# Side-chain changes in a minibinder against a Nostocales TPR protein

The target is a tetratricopeptide repeat (TPR) protein from Nostocales, or possibly one domain of it.

Target sequence: MSDYNQAVAIDVNNLAAINNIGFIKYEQGDKETAIQQWQQAIKINNKSAEATLALAVALYGKGEQQQAYKLAETALKLDRKFADFHWMKKHFWGQSMITDAQKFLSTPQMKNLLSQLR

Its site is a mostly helical surface, with an adjoining loop, that mixes nonpolar, polar and charged side chains. A 92-residue minibinder faces it with its second and third helices.

Starting binder sequence: SSFKSIKKLFKRAADGYRKQTLGVEEITKLLLQVYKLIKAKGDPNDPLVKEALDLIDKLAEGVVKGNGKASPEDEAIMKRIDEILDRLAAND

Co-folded model of the target and the binder:
Amino acid sequence: MSDYNQAVAIDVNNLAAINNIGFIKYEQGDKETAIQQWQQAIKINNKSAEATLALAVALYGKGEQQQAYKLAETALKLDRKFADFHWMKKHFWGQSMITDAQKFLSTPQMKNLLSQLR
Amino acid sequence: SSFKSIKKLFKRAADGYRKQTLGVEEITKLLLQVYKLIKAKGDPNDPLVKEALDLIDKLAEGVVKGNGKASPEDEAIMKRIDEILDRLAAND
Repeated sequence: MSDYNQAVAIDVNNLAAINNIGFIKYEQGDKETAIQQWQQAIKINNKSAEATLALAVALYGKGEQQQAYKLAETALKLDRKFADFHWMKKHFWGQSMITDAQKFLSTPQMKNLLSQLR
Repeated sequence: SSFKSIKKLFKRAADGYRKQTLGVEEITKLLLQVYKLIKAKGDPNDPLVKEALDLIDKLAEGVVKGNGKASPEDEAIMKRIDEILDRLAAND
């Protein structure tokens, strides 16, 4: 078995943990570190809808609105369950993240995007 | 949630980490849940609450850094978190 296959397996296991650390950092108020964690998770696997949407929410709150809408579109195309805000609460998102996600998803641009993706 | 129930949840994460019976994903997921519960229940001005939250953050980083294998530093952190949760539960 090649080192490449072992490295990919380690990266996939680390992806979920890196994502979870991002949520801890966000609840701690260290949003910059949270962003870095989710950017790393997406770099490892760009098909993580959860990490991509979490990054979108964080970037929106930082003022990077155009990038946030683009990332949100990518995330929702990957997994449409994230179009259901109440479903997102099942993923153990902390209160700071949930509050900021509510603000982001309630914007006219996100409401329009969500209506298009149904 | 009481601090006694939060301690039980933390013990699941810590025991799984020490004994390597839980993977990195499950350990960090449990630590996130413990973090959320302490933050929701604890007094934000209580130095013990602040310390516990900081230590859980450090432990989660250590879990990933060590790929699920506990270091001596992680063990010290887990012991201190356990002590803090005992003290918080006593005042519960």

All structures and binding outcomes described here are computed predictions rather than measurements. Each step makes a change in the parent sequence, meaning the best binder so far, and is judged against it.

## Step 1: p.Glu25Ser

Under p.Glu25Ser, predicted affinity for the target goes up. Binder Glu25, in helix 2, rests on target Ala16 and makes a backbone hydrogen bond to target Asn20, whereas serine only grazes this patch. Binder Lys39 gains packing against target Glu27, while binder Val24 and Val64 lose theirs against target Ala17. The smaller residue may let the binder settle differently, and it is carried forward.

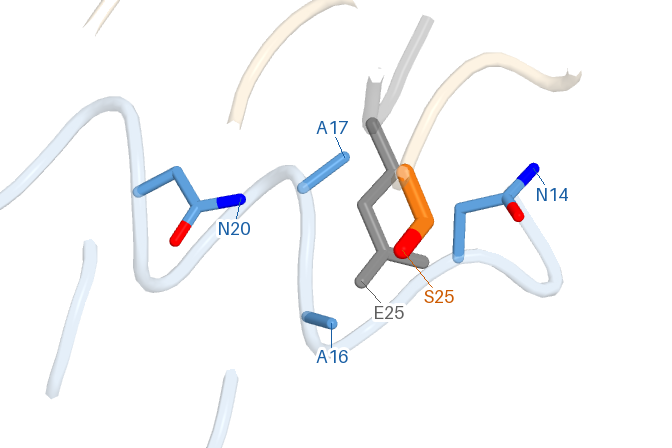
Close-up of p.Glu25Ser, with the old side chain gray, the new one orange, and target Asn14, Ala16, Ala17 and Asn20 blue. Here and below, any dashes link polar atoms that lie close in one sampled model; only those that persist from model to model count as bonds in the text.

## Step 2: p.Thr28Ser

Where p.Thr28Ser is made, the binder's predicted affinity falls sharply. Binder Thr28, in helix 2, lies against target Ala17 and hydrogen-bonds to target Asn20. The serine variant cannot be placed reliably on the target, suggesting that a hydroxyl is insufficient without threonine's methyl group.

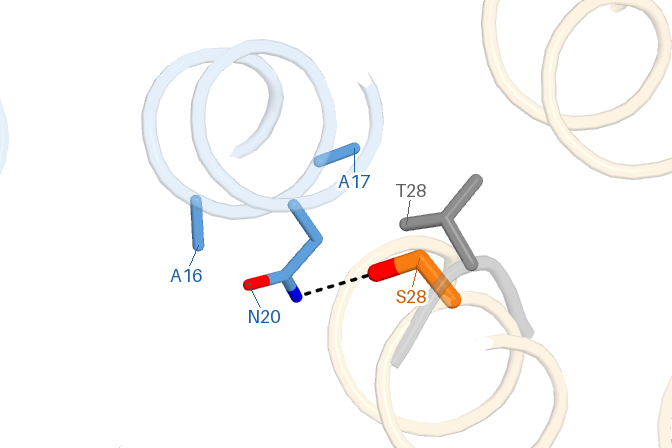
The p.Thr28Ser change beside target Ala16, Ala17 and Asn20.

## Step 3: p.Glu61Ala

The modelled outcome of p.Glu61Ala is a strongly destabilized complex. Binder Glu61, in helix 3, forms a salt bridge with target Lys25, while alanine merely brushes target Ile21. Losing the charge pair probably accounts for the cost.

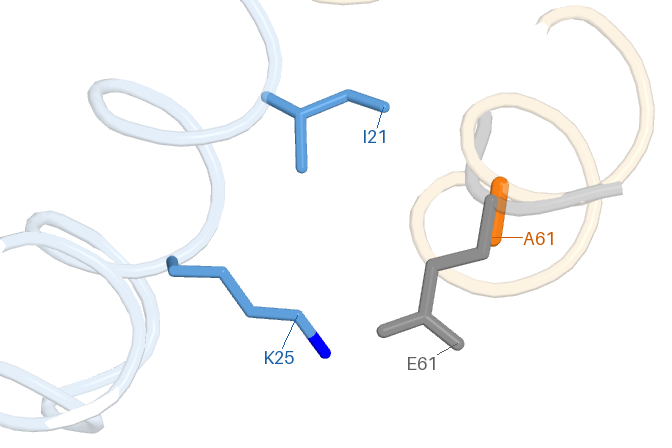
The p.Glu61Ala change with target Ile21 and Lys25.

## Step 4: p.Thr28Lys

Under p.Thr28Lys, computed affinity goes down steeply. No dependable arrangement of the complex emerges. A long, charged side chain presumably cannot reproduce threonine's compact fit against target Ala17 and Asn20.

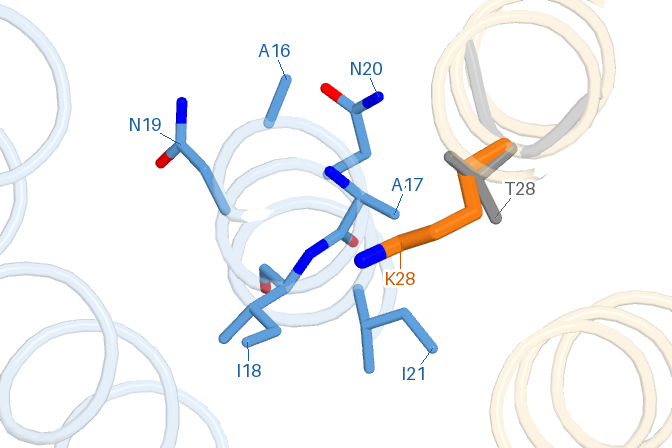
The p.Thr28Lys variant laid onto the earlier design's pose, with target Ala16 through Ile21.

## Step 5: p.Tyr35Asn

Where p.Tyr35Asn is made, expected affinity drops far below that of the parent sequence. Binder Tyr35, in helix 2, spreads across target Ile24, Glu27 and Gln28. With asparagine the binding mode becomes uncertain, plausibly because a short amide cannot cover the same surface as the ring.

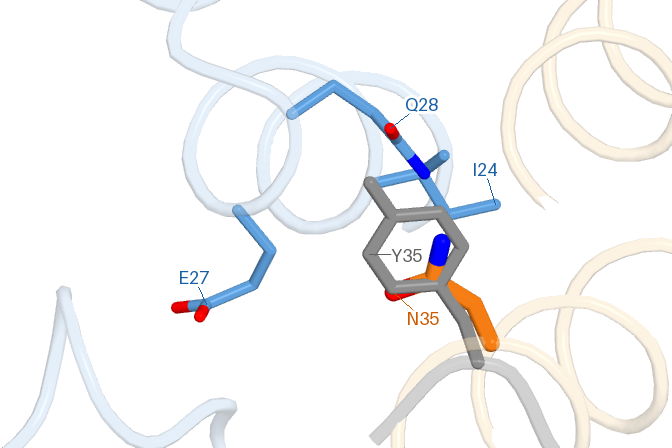
The p.Tyr35Asn change facing target Ile24, Glu27 and Gln28.

## Step 6: p.Leu53Lys

The predicted outcome of p.Leu53Lys is a more stable complex. Binder Leu53, in helix 3, has no persistent target contact, and lysine scarcely reaches target Gln28. Elsewhere, binder Lys39 loses its packing against target Glu27. These contacts do not explain the gain. The parent sequence becomes p.Glu25Ser/p.Leu53Lys.

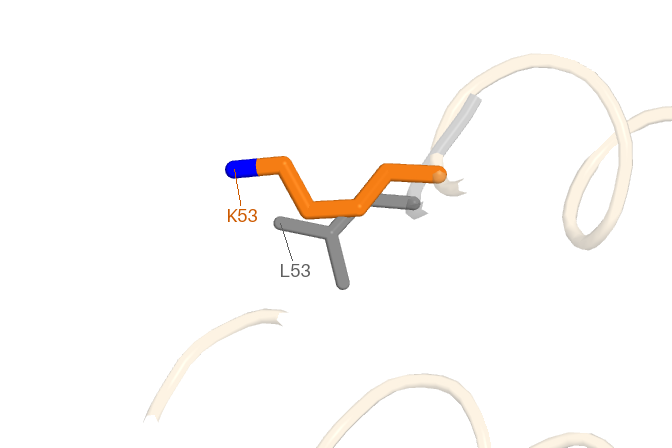
The p.Leu53Lys change, with no target residue near enough to draw.

## Step 7: p.Lys39His

Under p.Lys39His, modelled affinity goes down markedly. Binder Lys39, in helix 2, forms a salt bridge with target Glu27 and hydrogen-bonds to that residue's backbone and to target Ser96. The histidine variant has no trustworthy placement, probably because a shorter, largely neutral side chain cannot sustain this network.

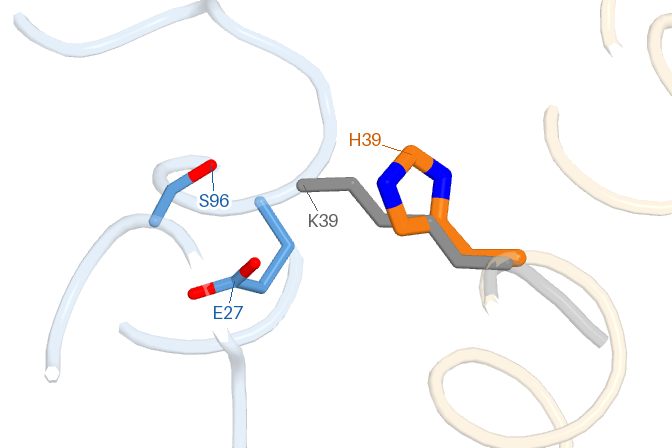
The p.Lys39His change near target Glu27 and Ser96.

## Step 8: p.Thr28Ala

Where p.Thr28Ala is made, predicted affinity falls heavily. Alanine lacks the hydroxyl that bonds to target Asn20 and offers less surface to target Ala17, and the binder's position is left unresolved. Together with the serine and lysine results, this suggests that the site suits threonine's particular small, branched, polar shape.

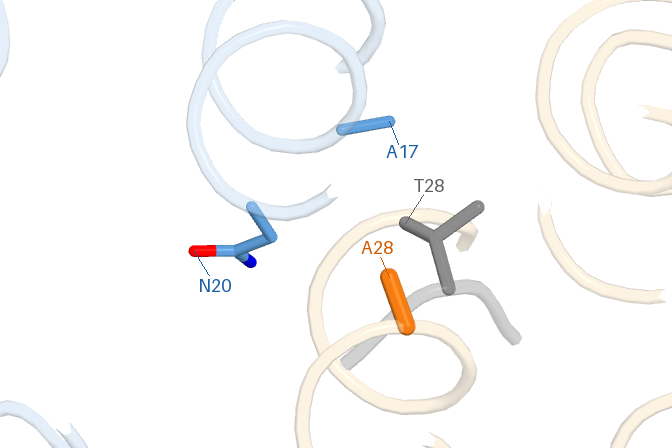
The p.Thr28Ala change opposite target Ala17 and Asn20.

## Step 9: p.Leu31Ile

The computed outcome of p.Leu31Ile is severe destabilization of the complex. Binder Leu31, in helix 2, only skims target Ile24, yet its isomer yields no convincing bound structure. So slight a contact does not explain the loss; branching nearer the backbone may disturb the binder's own helix or packing.

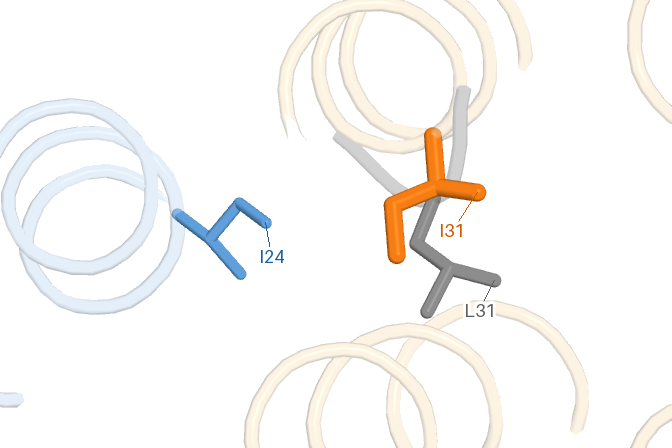
The p.Leu31Ile change beside target Ile24.

## Step 10: p.Arg87Lys

Under p.Arg87Lys, predicted affinity holds roughly steady. Neither residue at this helix 4 position consistently meets the target, and the charge is conserved. Binder Glu61 loses its packing against target Lys25 without evident cost. The change is not retained.

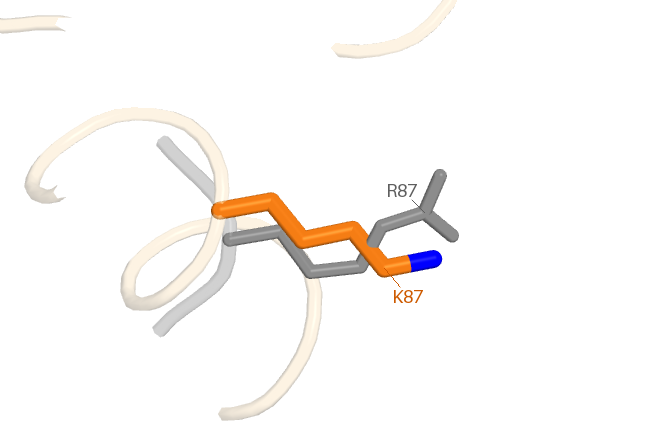
The p.Arg87Lys change, with no target residue within drawing range.

## Step 11: p.Lys39Arg

Where p.Lys39Arg is made, modelled affinity declines sharply. Arginine keeps lysine's salt bridge to target Glu27 and its hydrogen bonds to the Glu27 backbone and target Ser96, so the local contacts do not explain the result. Binder Asp57, however, loses its hydrogen bond to target Gln28, hinting that the bulkier group shifts the interface.

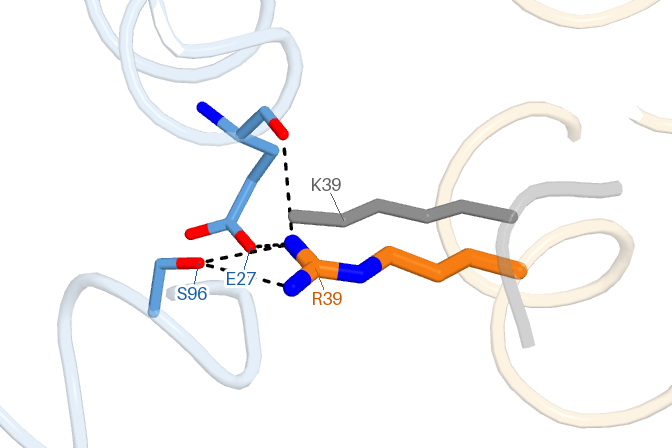
The p.Lys39Arg change with target Glu27 and Ser96.

## Step 12: p.Lys53Arg

The expected outcome of p.Lys53Arg is a complex of essentially unchanged stability. Binder Lys53 grazes target Gln28, and arginine approaches target Glu27 and Gln28 just as lightly. Either cation seems acceptable at this peripheral position, and lysine stays.

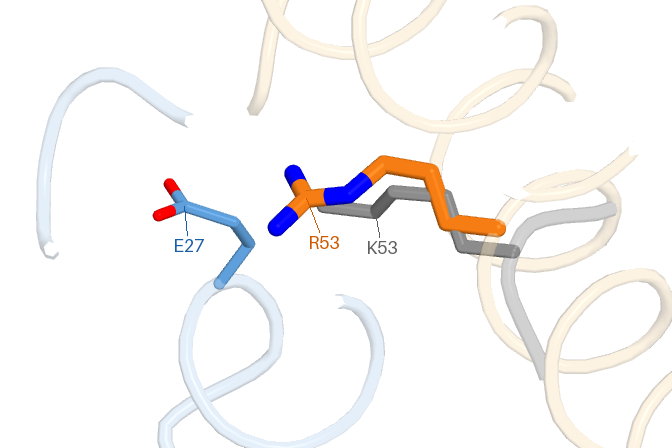
The p.Lys53Arg change near target Glu27.

## Step 13: p.Ser25Tyr

Under p.Ser25Tyr, computed affinity goes down greatly. Binder Ser25 lightly touches target Ala16, Ala17 and Asn20, whereas tyrosine presses against Ala16, as the original glutamate does. Both larger residues fare worse than serine, which suggests that room is limited here.

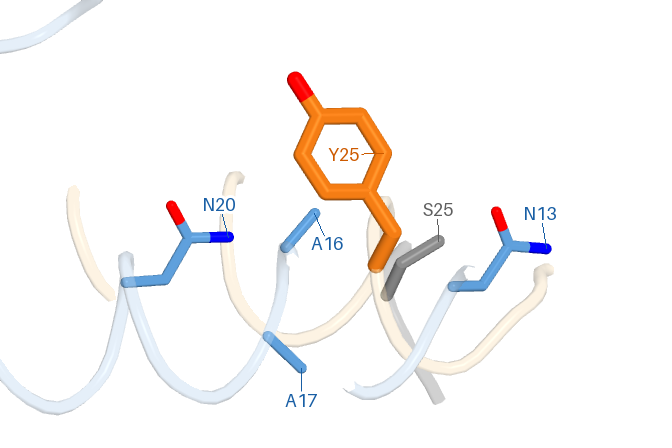
The p.Ser25Tyr change alongside target Asn13, Ala16, Ala17 and Asn20.

## Step 14: p.Asp57Leu

Where p.Asp57Leu is made, predicted affinity drops steeply. Binder Asp57, in helix 3, nestles against target Ile24, Lys25 and Gln28, with a salt bridge to Lys25 and a hydrogen bond to Gln28. Leucine can form neither polar interaction, which may be why this variant cannot be positioned with confidence.

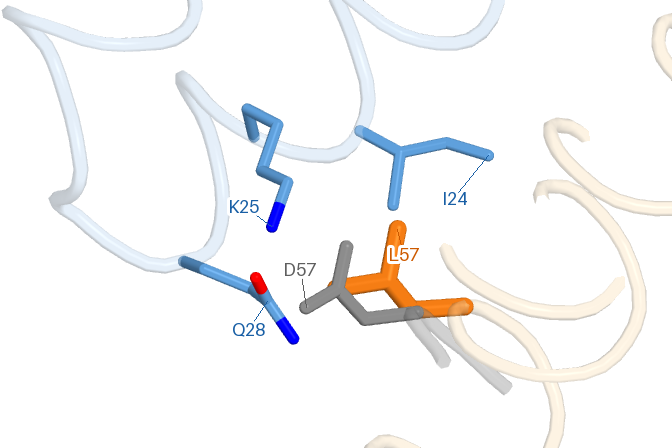
The p.Asp57Leu change facing target Ile24, Lys25 and Gln28.

## Step 15: p.Asp54Asn

The modelled outcome of p.Asp54Asn is a complex about as stable as before. Binder Asp54, in helix 3, hydrogen-bonds to target Gln28, which asparagine hardly contacts. That bond therefore appears dispensable, although the parent sequence keeps aspartate.

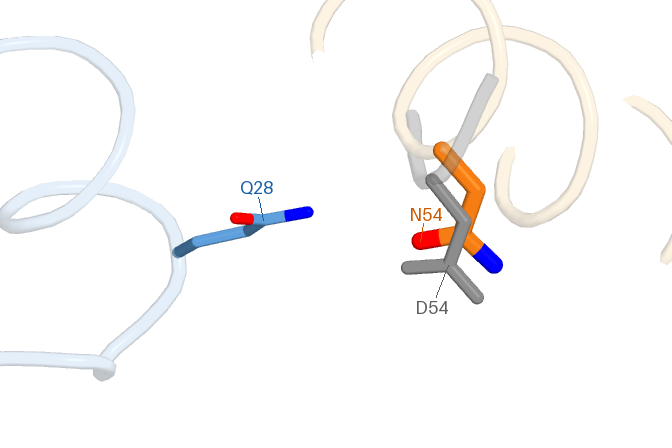
The p.Asp54Asn change beside target Gln28.

## Step 16: p.Asp57Gln

Under p.Asp57Gln, expected affinity goes down by a wide margin. Glutamine still lies against target Ile24, Lys25 and Gln28 but lacks aspartate's salt bridge and hydrogen bond, and binder Glu61 loses its packing against target Lys25. Read with the leucine result, this implies that filling the space cannot replace the short carboxylate.

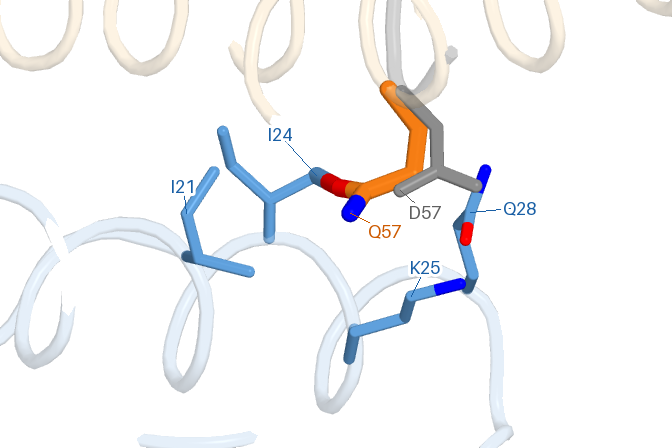
The p.Asp57Gln change with target Ile21, Ile24, Lys25 and Gln28.

## Step 17: p.Leu32Gln

Where p.Leu32Gln is made, computed affinity falls sharply. Binder Leu32, in helix 2, sits against target Asn20, Phe23 and Ile24. Glutamine gives no well-defined complex, probably because burying a polar amide on this largely nonpolar patch is costly.

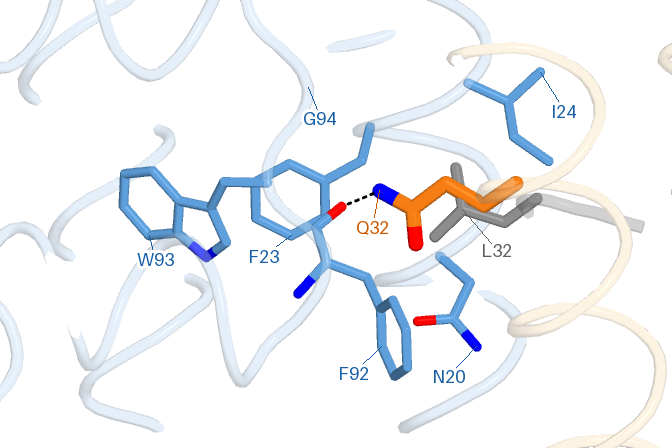
The p.Leu32Gln change among target Asn20, Phe23, Ile24, Phe92, Trp93 and Gly94.

## Step 18: p.Lys36Leu

The predicted outcome of p.Lys36Leu is a greatly stabilized complex. Binder Lys36, in helix 2, lies against Trp93 and Gly94 of the target loop. Leucine keeps the Gly94 contact and exchanges Trp93 for target Phe92 and Glu27. A branched hydrocarbon plausibly suits the phenylalanine ring better than a flexible, charged chain does. The change is retained.

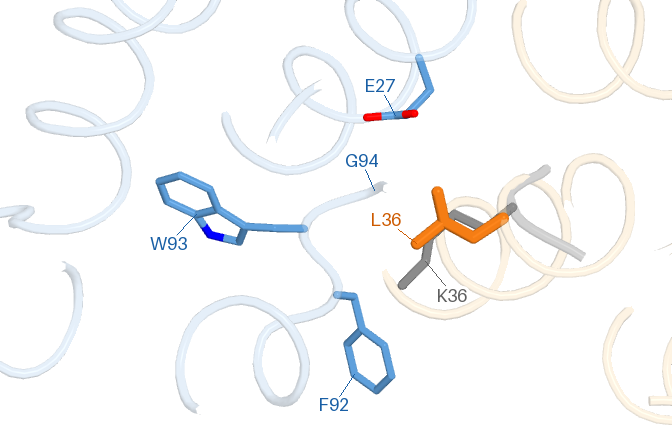
The p.Lys36Leu change against target Glu27, Phe92, Trp93 and Gly94.

## The resulting design: p.Glu25Ser/p.Lys36Leu/p.Leu53Lys

The best design overall combines the three retained changes. Its interface is modelled with confidence, and it is predicted to bind far better than the starting design.

Final binder sequence: SSFKSIKKLFKRAADGYRKQTLGVSEITKLLLQVYLLIKAKGDPNDPLVKEAKDLIDKLAEGVVKGNGKASPEDEAIMKRIDEILDRLAAND

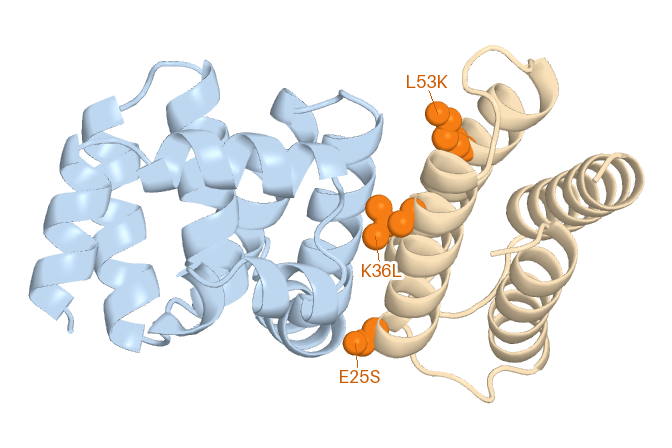
The whole final complex, with the target pale blue, the binder pale orange, and the side chains of p.Glu25Ser/p.Lys36Leu/p.Leu53Lys as orange spheres.

## What the target asks of a binder

Along binder helix 2, the predictions favor hydrophobic coverage: Leu32 on target Phe23 and Ile24, the ring of Tyr35 across target Ile24, Glu27 and Gln28, and leucine rather than lysine at position 36, beside target Phe92. Near target Ala16, Ala17 and Asn20, they favor compact binder residues, with serine at position 25 and specifically threonine at position 28.

Around this surface they favor complementary charges. Binder Lys39 pairs with target Glu27 and reaches target Ser96, while binder Asp57 and Glu61 both engage target Lys25. The binder's periphery is more tolerant, accepting lysine or arginine at positions 53 and 87, and aspartate or asparagine at position 54.

The predictions argue against bulk at binder position 25, polar amides at 32 or 35, and loss of the acids at 57 or 61. They also caution against assuming that a conservative change is harmless, since serine for Thr28, isoleucine for Leu31 and arginine for Lys39 each carry a large predicted cost.